# Antibody side chains at the surface of a DUF2132 protein

The target was a bacterial DUF2132 domain-containing protein. Its binding site combined helices and loops, with charged side chains beside an aromatic patch.

Target sequence: MSTPQPNNPLHGITLESMLTELVAHYGWARLGELIEIRCFNHDPSIKSSLTFLRRTPWARSQVEALYLQLKRAPAAPSDGKAGFIKPRRG

Starting antibody Fv: VH: QITLKESGPTLVKPTQTLTLTCTVSGFSLTDYNMHWIRQPPGKALEWLGVIFSDGKKSYNAAFMSRLTITKDNSKNQVVLTMNNMDPVDTATYYCARGTRATGELEYWGQGTLVTVSS VL: DIQMTQSPSSLSASVGDRVTITCKASQDITFYLAWYQQKPGKAPKLLIYDADNLHTGVPDRFSGSGYGTDFTFTISSLQPEDIATYFCQQNVILPYTFGQGTKLEIK

Modelled complex:
């Protein structure tokens, strides 16, 4: 359902594959801290999350942003602060 | 039987720190998420934050710089601390239990009115 | 943050009337909407969750509908004990946000 733009870094990458990789890397608990939507924090699953994200462009944009940050994490500084767009609340 | 009860001061002076305690019974704090909500007189409800069953926290950004939520699972207590109180913080403060599957605020305490005045 | 806007702000109706209150979300929340009743001086009481499911013990004269951004709360036959303020609330993303409320009075 997305409309790709020229030079889109997500070209050819499905939402399912992005979410699968994010869950594999962070786990549901950490993913739900980074993106505080209900489907990541209450009975999370790939199926239910995809259903929500496919309809919800604002939420999908947050997932896409986190995915892009993950793909660039190896270039981050070695001081241990790399990898997160948004700090934990609390 | 599930109960929640807020306790603490009802009058606070500007700049002071508010500490409220929510004492619960009938369930374990390790199984449920606990929320704090307030309602200024005659105004809409405002969500302040949550402490999850595993101890993680999330705060409304509008209050995050002066808000702390903690809990003691063994004492069945959830504690709200809010620094630098101002008269605009006058409100009834509620604790509430979220449902496990969907997160709605199913059980609420009776609330406690906190007045902030000089 | 997702803004919730209720309409009307207040209304008066007679016992037996059908009452309808609307709630609009500033962004698509699918069905993640709850309705609460708050009587004067009391804590809110959950009536409806996930847009159209009655919470345990809630009379069936209460109902909800909607998906996406536009939601409706209905009392099919108003009773005297239904005098209260009614709030919608999204729980799709933190922070949870509430409508400003609809004050319901009996004529």
């Amino acid at each position: 359902m997305s409309t790709p733009q020229p030079n889109n870094p997500l070209h050819g990458i499905t939402l399912e594959s992005m979410l699968t990789e994010l869950v594999a890397h962070y786990g549901w608990a950490r993913l739900g801290e980074l993106i505080e939507i209900r489907c990541f924090n209450h009975d999370p699953s790939i199926k239910s999350s995809l259903t929500f994200l496919r309809r919800t462009p604002w939420a999908r944009s947050q997932v896409e942003a986190l995915y892009l940050q993950l793909k660039r994490a190896p270039a981050a500084p070695s001081d241990g602060k790399a990898g997160f767009i948004k700090p934990r609340r609390g | 039987q599930i109960t929640l009860k807020e306790s603490g001061p009802t009058l606070v002076k500007p700049t002071q720190t508010l500490t409220l305690t929510c004492t619960v019974s009938g369930f374990s704090l390790t199984d449920y998420n606990m929320h704090w909500i307030r309602q200024p007189p005659g105004k809409a409800l405002e969500w302040l934050g949550v402490i999850f069953s595993d101890g993680k926290k999330s705060y409304n950004a509008a209050f995050m710089s002066r808000l702390t939520i903690t809990k003691d699972n063994s004492k069945n207590q959830v504690v709200l601390t809010m620094n630098n109180m101002d008269p605009v913080d006058t409100a009834t403060y509620y604790c509430a239990r979220g449902t496990r599957a969907t997160g709605e605020l199913e059980y609420w305490g009776q609330g406690t009115l906190v007045t902030v005045s000089s | 943050d997702i803004q919730m806007t209720q309409s009307p702000s207040s209304l008066s109706a007679s016992v037996g009337d059908r009452v309808t209150i609307t709630c609009k979300a500033s962004q698509d929340i699918t069905f993640y909407l709850a309705w609460y009743q708050q009587k004067p001086g009391k804590a809110p009481k959950l009536l409806i969750y996930d847009a159209d499911n009655l919470h345990t013990g809630v009379p069936d004269r209460f109902s909800g509908s909607g998906y996406g951004t536009d939601f409706t709360f209905t009392i099919s036959s108003l009773q005297p004990e239904d005098i209260a303020t009614y709030f919608c609330q999204q729980n799709v993303i933190l922070p949870y946000t509430f409508g400003q409320g609809t004050k319901l009075e009996i004529k």

Residues are numbered sequentially along each chain. All structures and binding effects were computed, not measured.

Initially, CDR-L3 ran along target Glu36, Ile37 and Arg38, CDR-L1 covered target Phe52 and Trp58, and CDR-H2 reached target Ala29 and Glu33. Each mutant was compared with the baseline, the best design up to that point.

## VL Leu94Asp

Leu94Asp, in CDR-L3, was computed to be strongly unfavorable. Leucine had rested against target Glu36, their backbones hydrogen-bonded, but the mutant had no reliable pose. Losing nonpolar packing and pairing like charges may both have hurt.

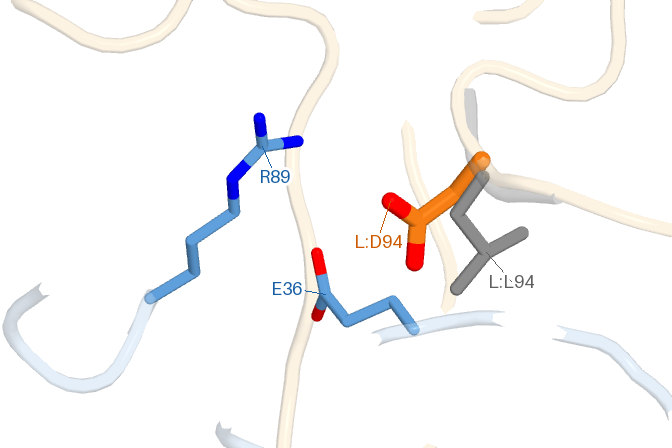
VL Leu94Asp on the baseline pose, with the old side chain gray, the new one orange, and target Glu36 and Arg89 blue. These views use one predicted model apiece and draw its polar contacts as dashes; the text goes by what most predictions agree on, which may be fewer bonds.

## VL Asn91Asp

Asn91Asp, also in CDR-L3, came out far behind in the prediction. Asparagine had hydrogen-bonded to target Arg38. Although aspartate could in principle pair with arginine, no convincing complex emerged, suggesting that opposite charge alone was insufficient.

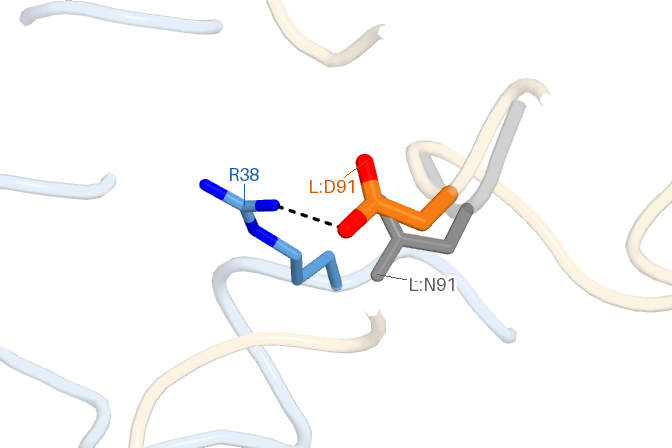
VL Asn91Asp beside target Arg38.

## VH Lys56Arg + VL Asn91Met

With Lys56Arg in CDR-H2 and Asn91Met in CDR-L3, the modelled interaction got much stronger. Lysine had hydrogen-bonded to the backbone of target Ala29 and packed against Glu33. Arginine lay against both, and its broader, donor-rich tip bonded to target Asn41.

VL Met91 bonded to target Arg38 through its own backbone, while VL Tyr96 gained a hydrogen bond to target His42. Neither swap could be credited from this mutant alone, and both entered the baseline.

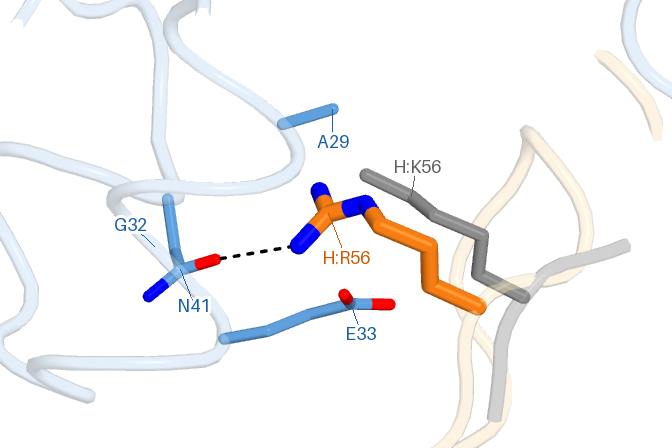
VH Lys56Arg among target Ala29, Gly32, Glu33 and Asn41.

## VH Ala101Thr + VL Leu94Tyr

The predicted effect of Ala101Thr, in CDR-H3, with Leu94Tyr was strongly negative. Alanine had grazed target His42, and leucine had covered target Glu36. The mutant could not be placed reliably, perhaps because one or both larger side chains crowded the interface.

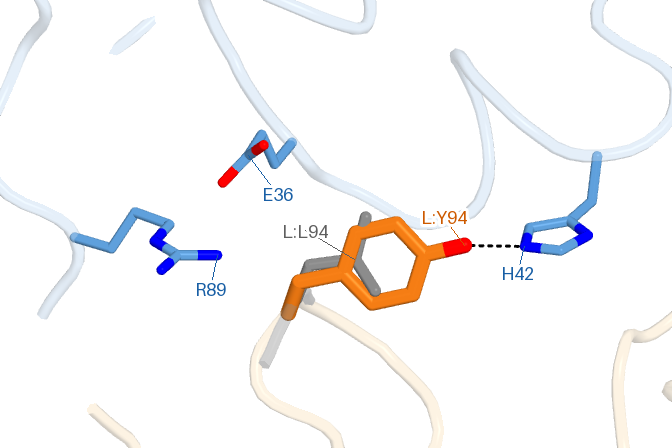
VL Leu94Tyr with target Glu36, His42 and Arg89.

## VH Thr99Ser + VL Gln27Leu

Thr99Ser in CDR-H3 with Gln27Leu in CDR-L1 was expected to enhance affinity. Glutamine had only brushed target Trp58, whereas leucine packed against it, a natural pairing of aliphatic and aromatic surfaces. Neither residue at VH 99 made a lasting target contact, and VL Met91 lost its backbone bond to target Arg38. The new packing was a plausible cause, though not isolated. Both swaps were carried forward.

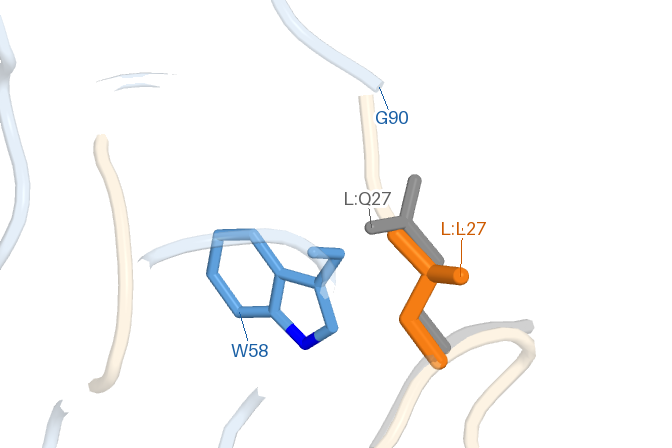
VL Gln27Leu near target Trp58 and Gly90.

## VH Arg56Leu + VL Ile93Phe

Arg56Leu with the CDR-L3 swap Ile93Phe fell far behind in the prediction, without a dependable pose. Leucine could not supply arginine's hydrogen bonds, which in this baseline reached target Asn41 and the Ala29 backbone. Phenylalanine may have been too bulky for isoleucine's place against target Ile37 and Trp58.

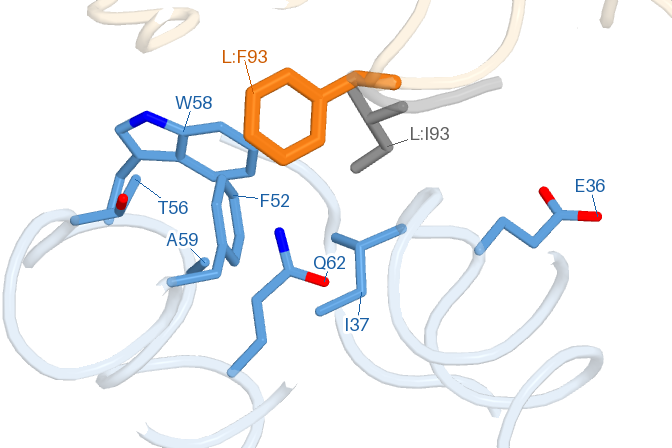
VL Ile93Phe overlaid on the baseline pose, near target Ile37, Phe52 and Trp58.

## VH Ser58Thr + VL Ile93Phe

Combining Ser58Thr, in CDR-H2, with Ile93Phe was computed to be highly unfavorable. Serine had hydrogen-bonded to target Glu36; threonine retained a hydroxyl, but the mutant's contacts were unresolved. Suspicion fell on the phenylalanine shared with the preceding mutant, although it was never tested alone.

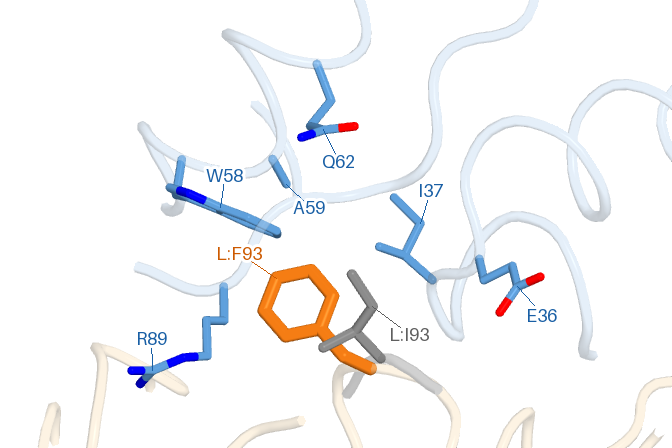
VL Ile93Phe with target Glu36, Ile37, Trp58 and Gln62.

## VL Leu94Ile

Leu94Ile was expected to reduce affinity. Isoleucine preserved both the backbone hydrogen bond and the packing with target Glu36, so the contacts did not explain the loss. Branching nearer the backbone may have fitted less comfortably.

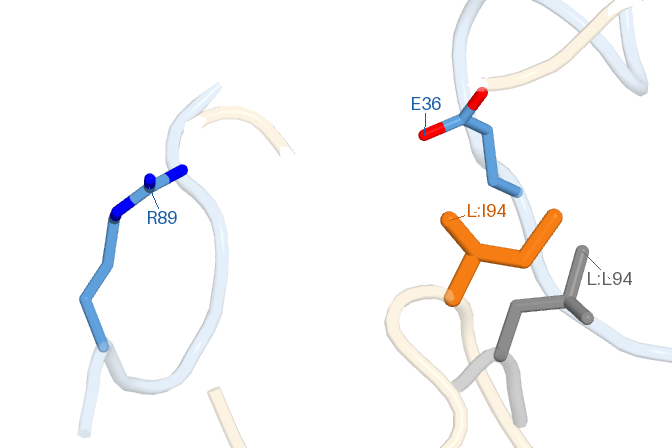
VL Leu94Ile beside target Glu36 and Arg89.

## VH Arg56Ile + VL Leu94Asp

The modelled interaction got much weaker with Arg56Ile + Leu94Asp, and no trustworthy arrangement was found. Isoleucine lacked arginine's donors for target Ala29 and Asn41, but aspartate opposite target Glu36 had already been costly alone, leaving the VH swap's share unknown.

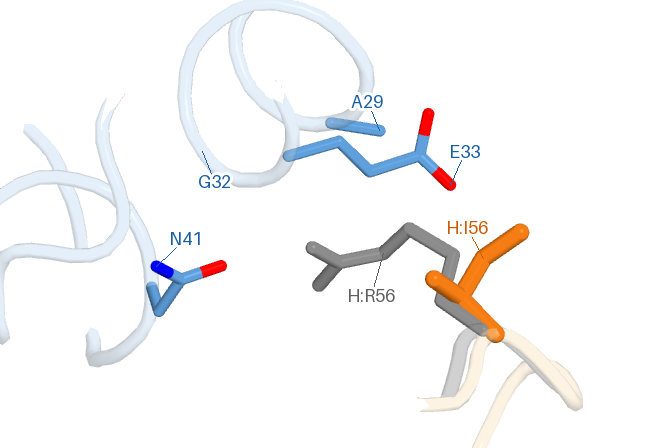
VH Arg56Ile on the baseline pose, among target Ala29, Glu33 and Asn41.

## VH Arg56Ser + VL Thr30Phe

Arg56Ser with Thr30Phe, in CDR-L1, had a large negative predicted effect and left the pose uncertain. Serine was probably too short to span target Ala29 and Asn41, while a bulky ring may not have fitted where threonine had met target Phe52.

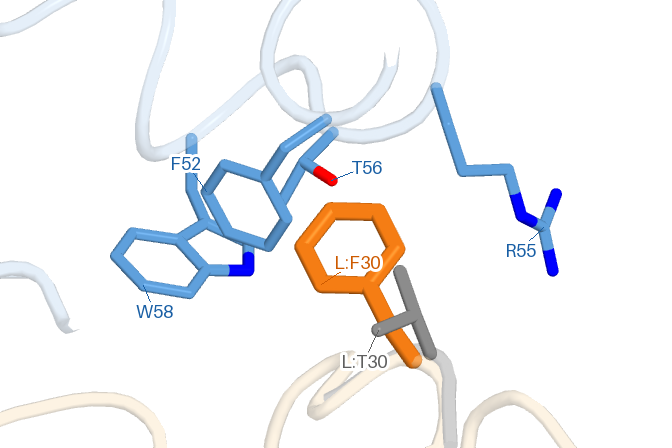
VL Thr30Phe superimposed on the baseline pose, near target Phe52, Arg55 and Trp58.

## VL Leu94Thr

In the prediction, Leu94Thr came out far behind. Threonine kept the backbone bond and packing with target Glu36 and even added a hydrogen bond to it. That bond apparently could not replace leucine's shape and larger nonpolar surface.

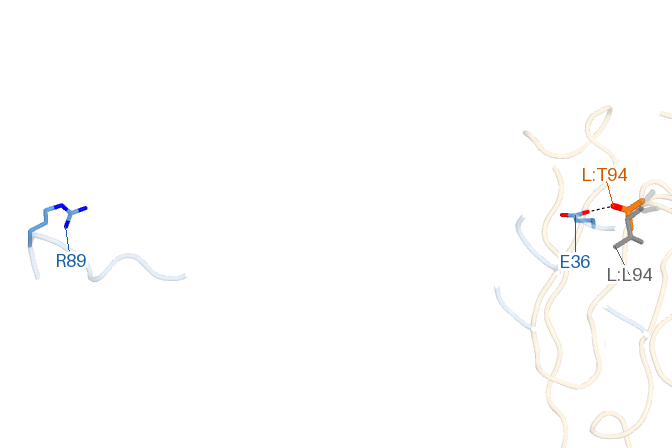
VL Leu94Thr with target Glu36 and Arg89.

## VH Phe52Met + VL Tyr96Glu

Phe52Met in CDR-H2 with Tyr96Glu in CDR-L3 was expected to reduce affinity sharply. VH Phe52 had leaned on target Asn41, and VL Tyr96 had lightly touched target Arg38 and His42. No credible pose remained; either ring may also have supported the antibody's loops.

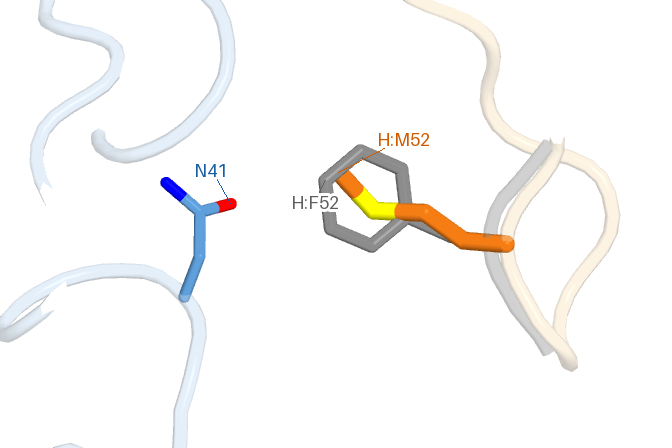
VH Phe52Met beside target Asn41.

## VH Thr102Asp + VL Leu94Arg

Thr102Asp, in CDR-H3, with Leu94Arg was computed to be very unfavorable. Arginine still packed against target Glu36, gaining a salt bridge to it and a hydrogen bond to the target Gly32 backbone, but the backbone pairing with Glu36 disappeared. VH 102 lost its backbone bond to target Arg38, and VH Arg56 released target Asn41. The new polar contacts seemingly could not offset these losses.

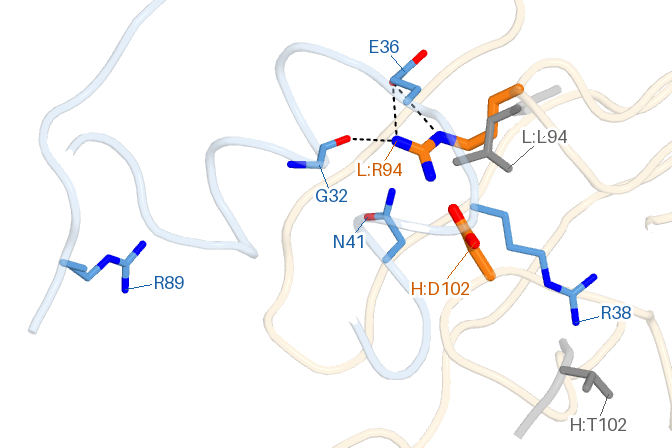
VL Leu94Arg and VH Thr102Asp with target Gly32, Glu36, Arg38 and Asn41.

## VL Met91Asn

Met91Asn, which restored the starting residue, came out ahead in the prediction and joined the baseline. Both residues only skimmed target Arg38. The contacts left the gain unexplained, since VH Glu104 lost a salt bridge to target Arg38 and VL Tyr67 lost a hydrogen bond to target Arg55. By inference, VH Lys56Arg had driven the earlier paired improvement.

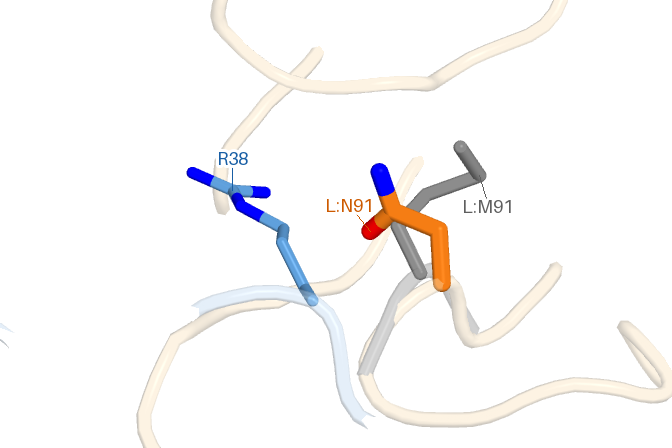
VL Met91Asn next to target Arg38.

## VH Thr102Ile + VL Leu27Gln

With Thr102Ile + Leu27Gln, the modelled interaction became far weaker. Isoleucine retained the backbone bond and packing with target Arg38, and glutamine still lay against target Trp58. Elsewhere, VH Arg56 lost its bond to the target Ala29 backbone. These modest changes did not clearly account for so large a drop.

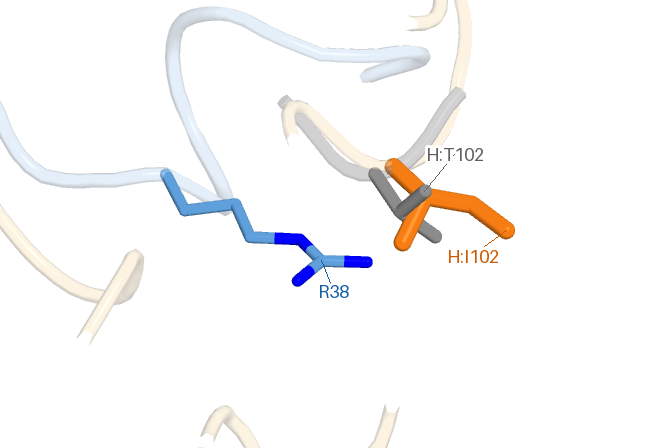
VH Thr102Ile beside target Arg38.

## VH Phe52Thr + VL Ile93Leu

For Phe52Thr + Ile93Leu, the predicted effect was strongly negative, with no well-defined complex. Threonine removed the ring that had met target Asn41, while leucine altered the branching against target Ile37 and Trp58. Either could have spoiled the fit.

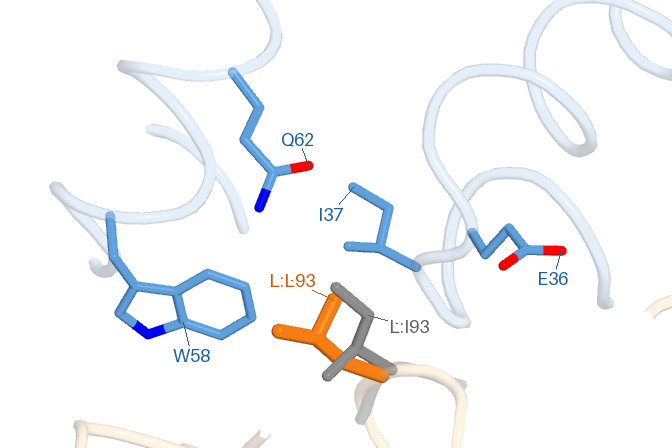
VL Ile93Leu on the baseline pose, near target Glu36, Ile37, Trp58 and Gln62.

## The best design: VH Lys56Arg + VH Thr99Ser + VL Gln27Leu

The last baseline carried these three swaps and came out far ahead of the start in the prediction, with a confidently modelled interface.

Final sequence: VH: QITLKESGPTLVKPTQTLTLTCTVSGFSLTDYNMHWIRQPPGKALEWLGVIFSDGRKSYNAAFMSRLTITKDNSKNQVVLTMNNMDPVDTATYYCARGSRATGELEYWGQGTLVTVSS VL: DIQMTQSPSSLSASVGDRVTITCKASLDITFYLAWYQQKPGKAPKLLIYDADNLHTGVPDRFSGSGYGTDFTFTISSLQPEDIATYFCQQNVILPYTFGQGTKLEIK

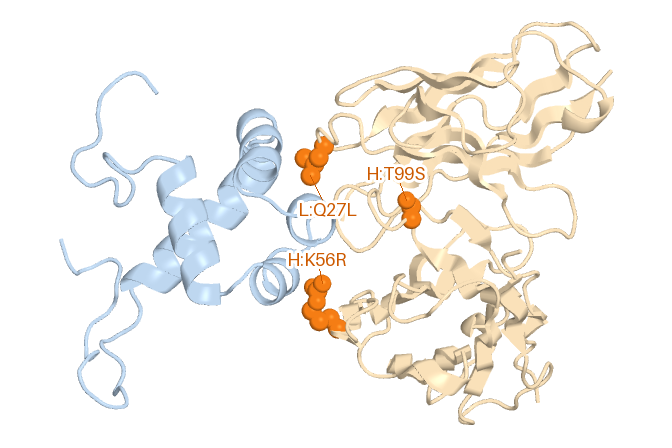
The final complex, with the target pale blue, the binder pale orange and side chains that differ from the start as orange spheres.

## What the predictions favored

The predictions favored a CDR-L3 whose backbone paired with the target's, VL Val92 with target Arg38 and VL Leu94 with target Glu36. Leucine outperformed every alternative tried at VL 94, and mutants replacing VL Ile93, always alongside another swap, fared poorly.

Around this core, the preferred design placed a long hydrogen-bond donor, VH Arg56, between target Ala29 and Asn41, with aromatic VH Phe52 alongside. Nonpolar VL Leu27 covered target Trp58, and small VL Thr30 met target Phe52. VL Asp50, VL Tyr32 and VH Thr102 held target Arg38, while VL Asp28 paired with target Arg55.

The clearest things to avoid were aspartate at VL 91, where asparagine did best, and charged, polar or β-branched residues at VL 94. Paired swaps also cautioned against shortening VH 56, adding bulk at VL 93 or removing the ring at VH 52. On this surface, an extra polar contact did not appear to compensate for a poorer fit.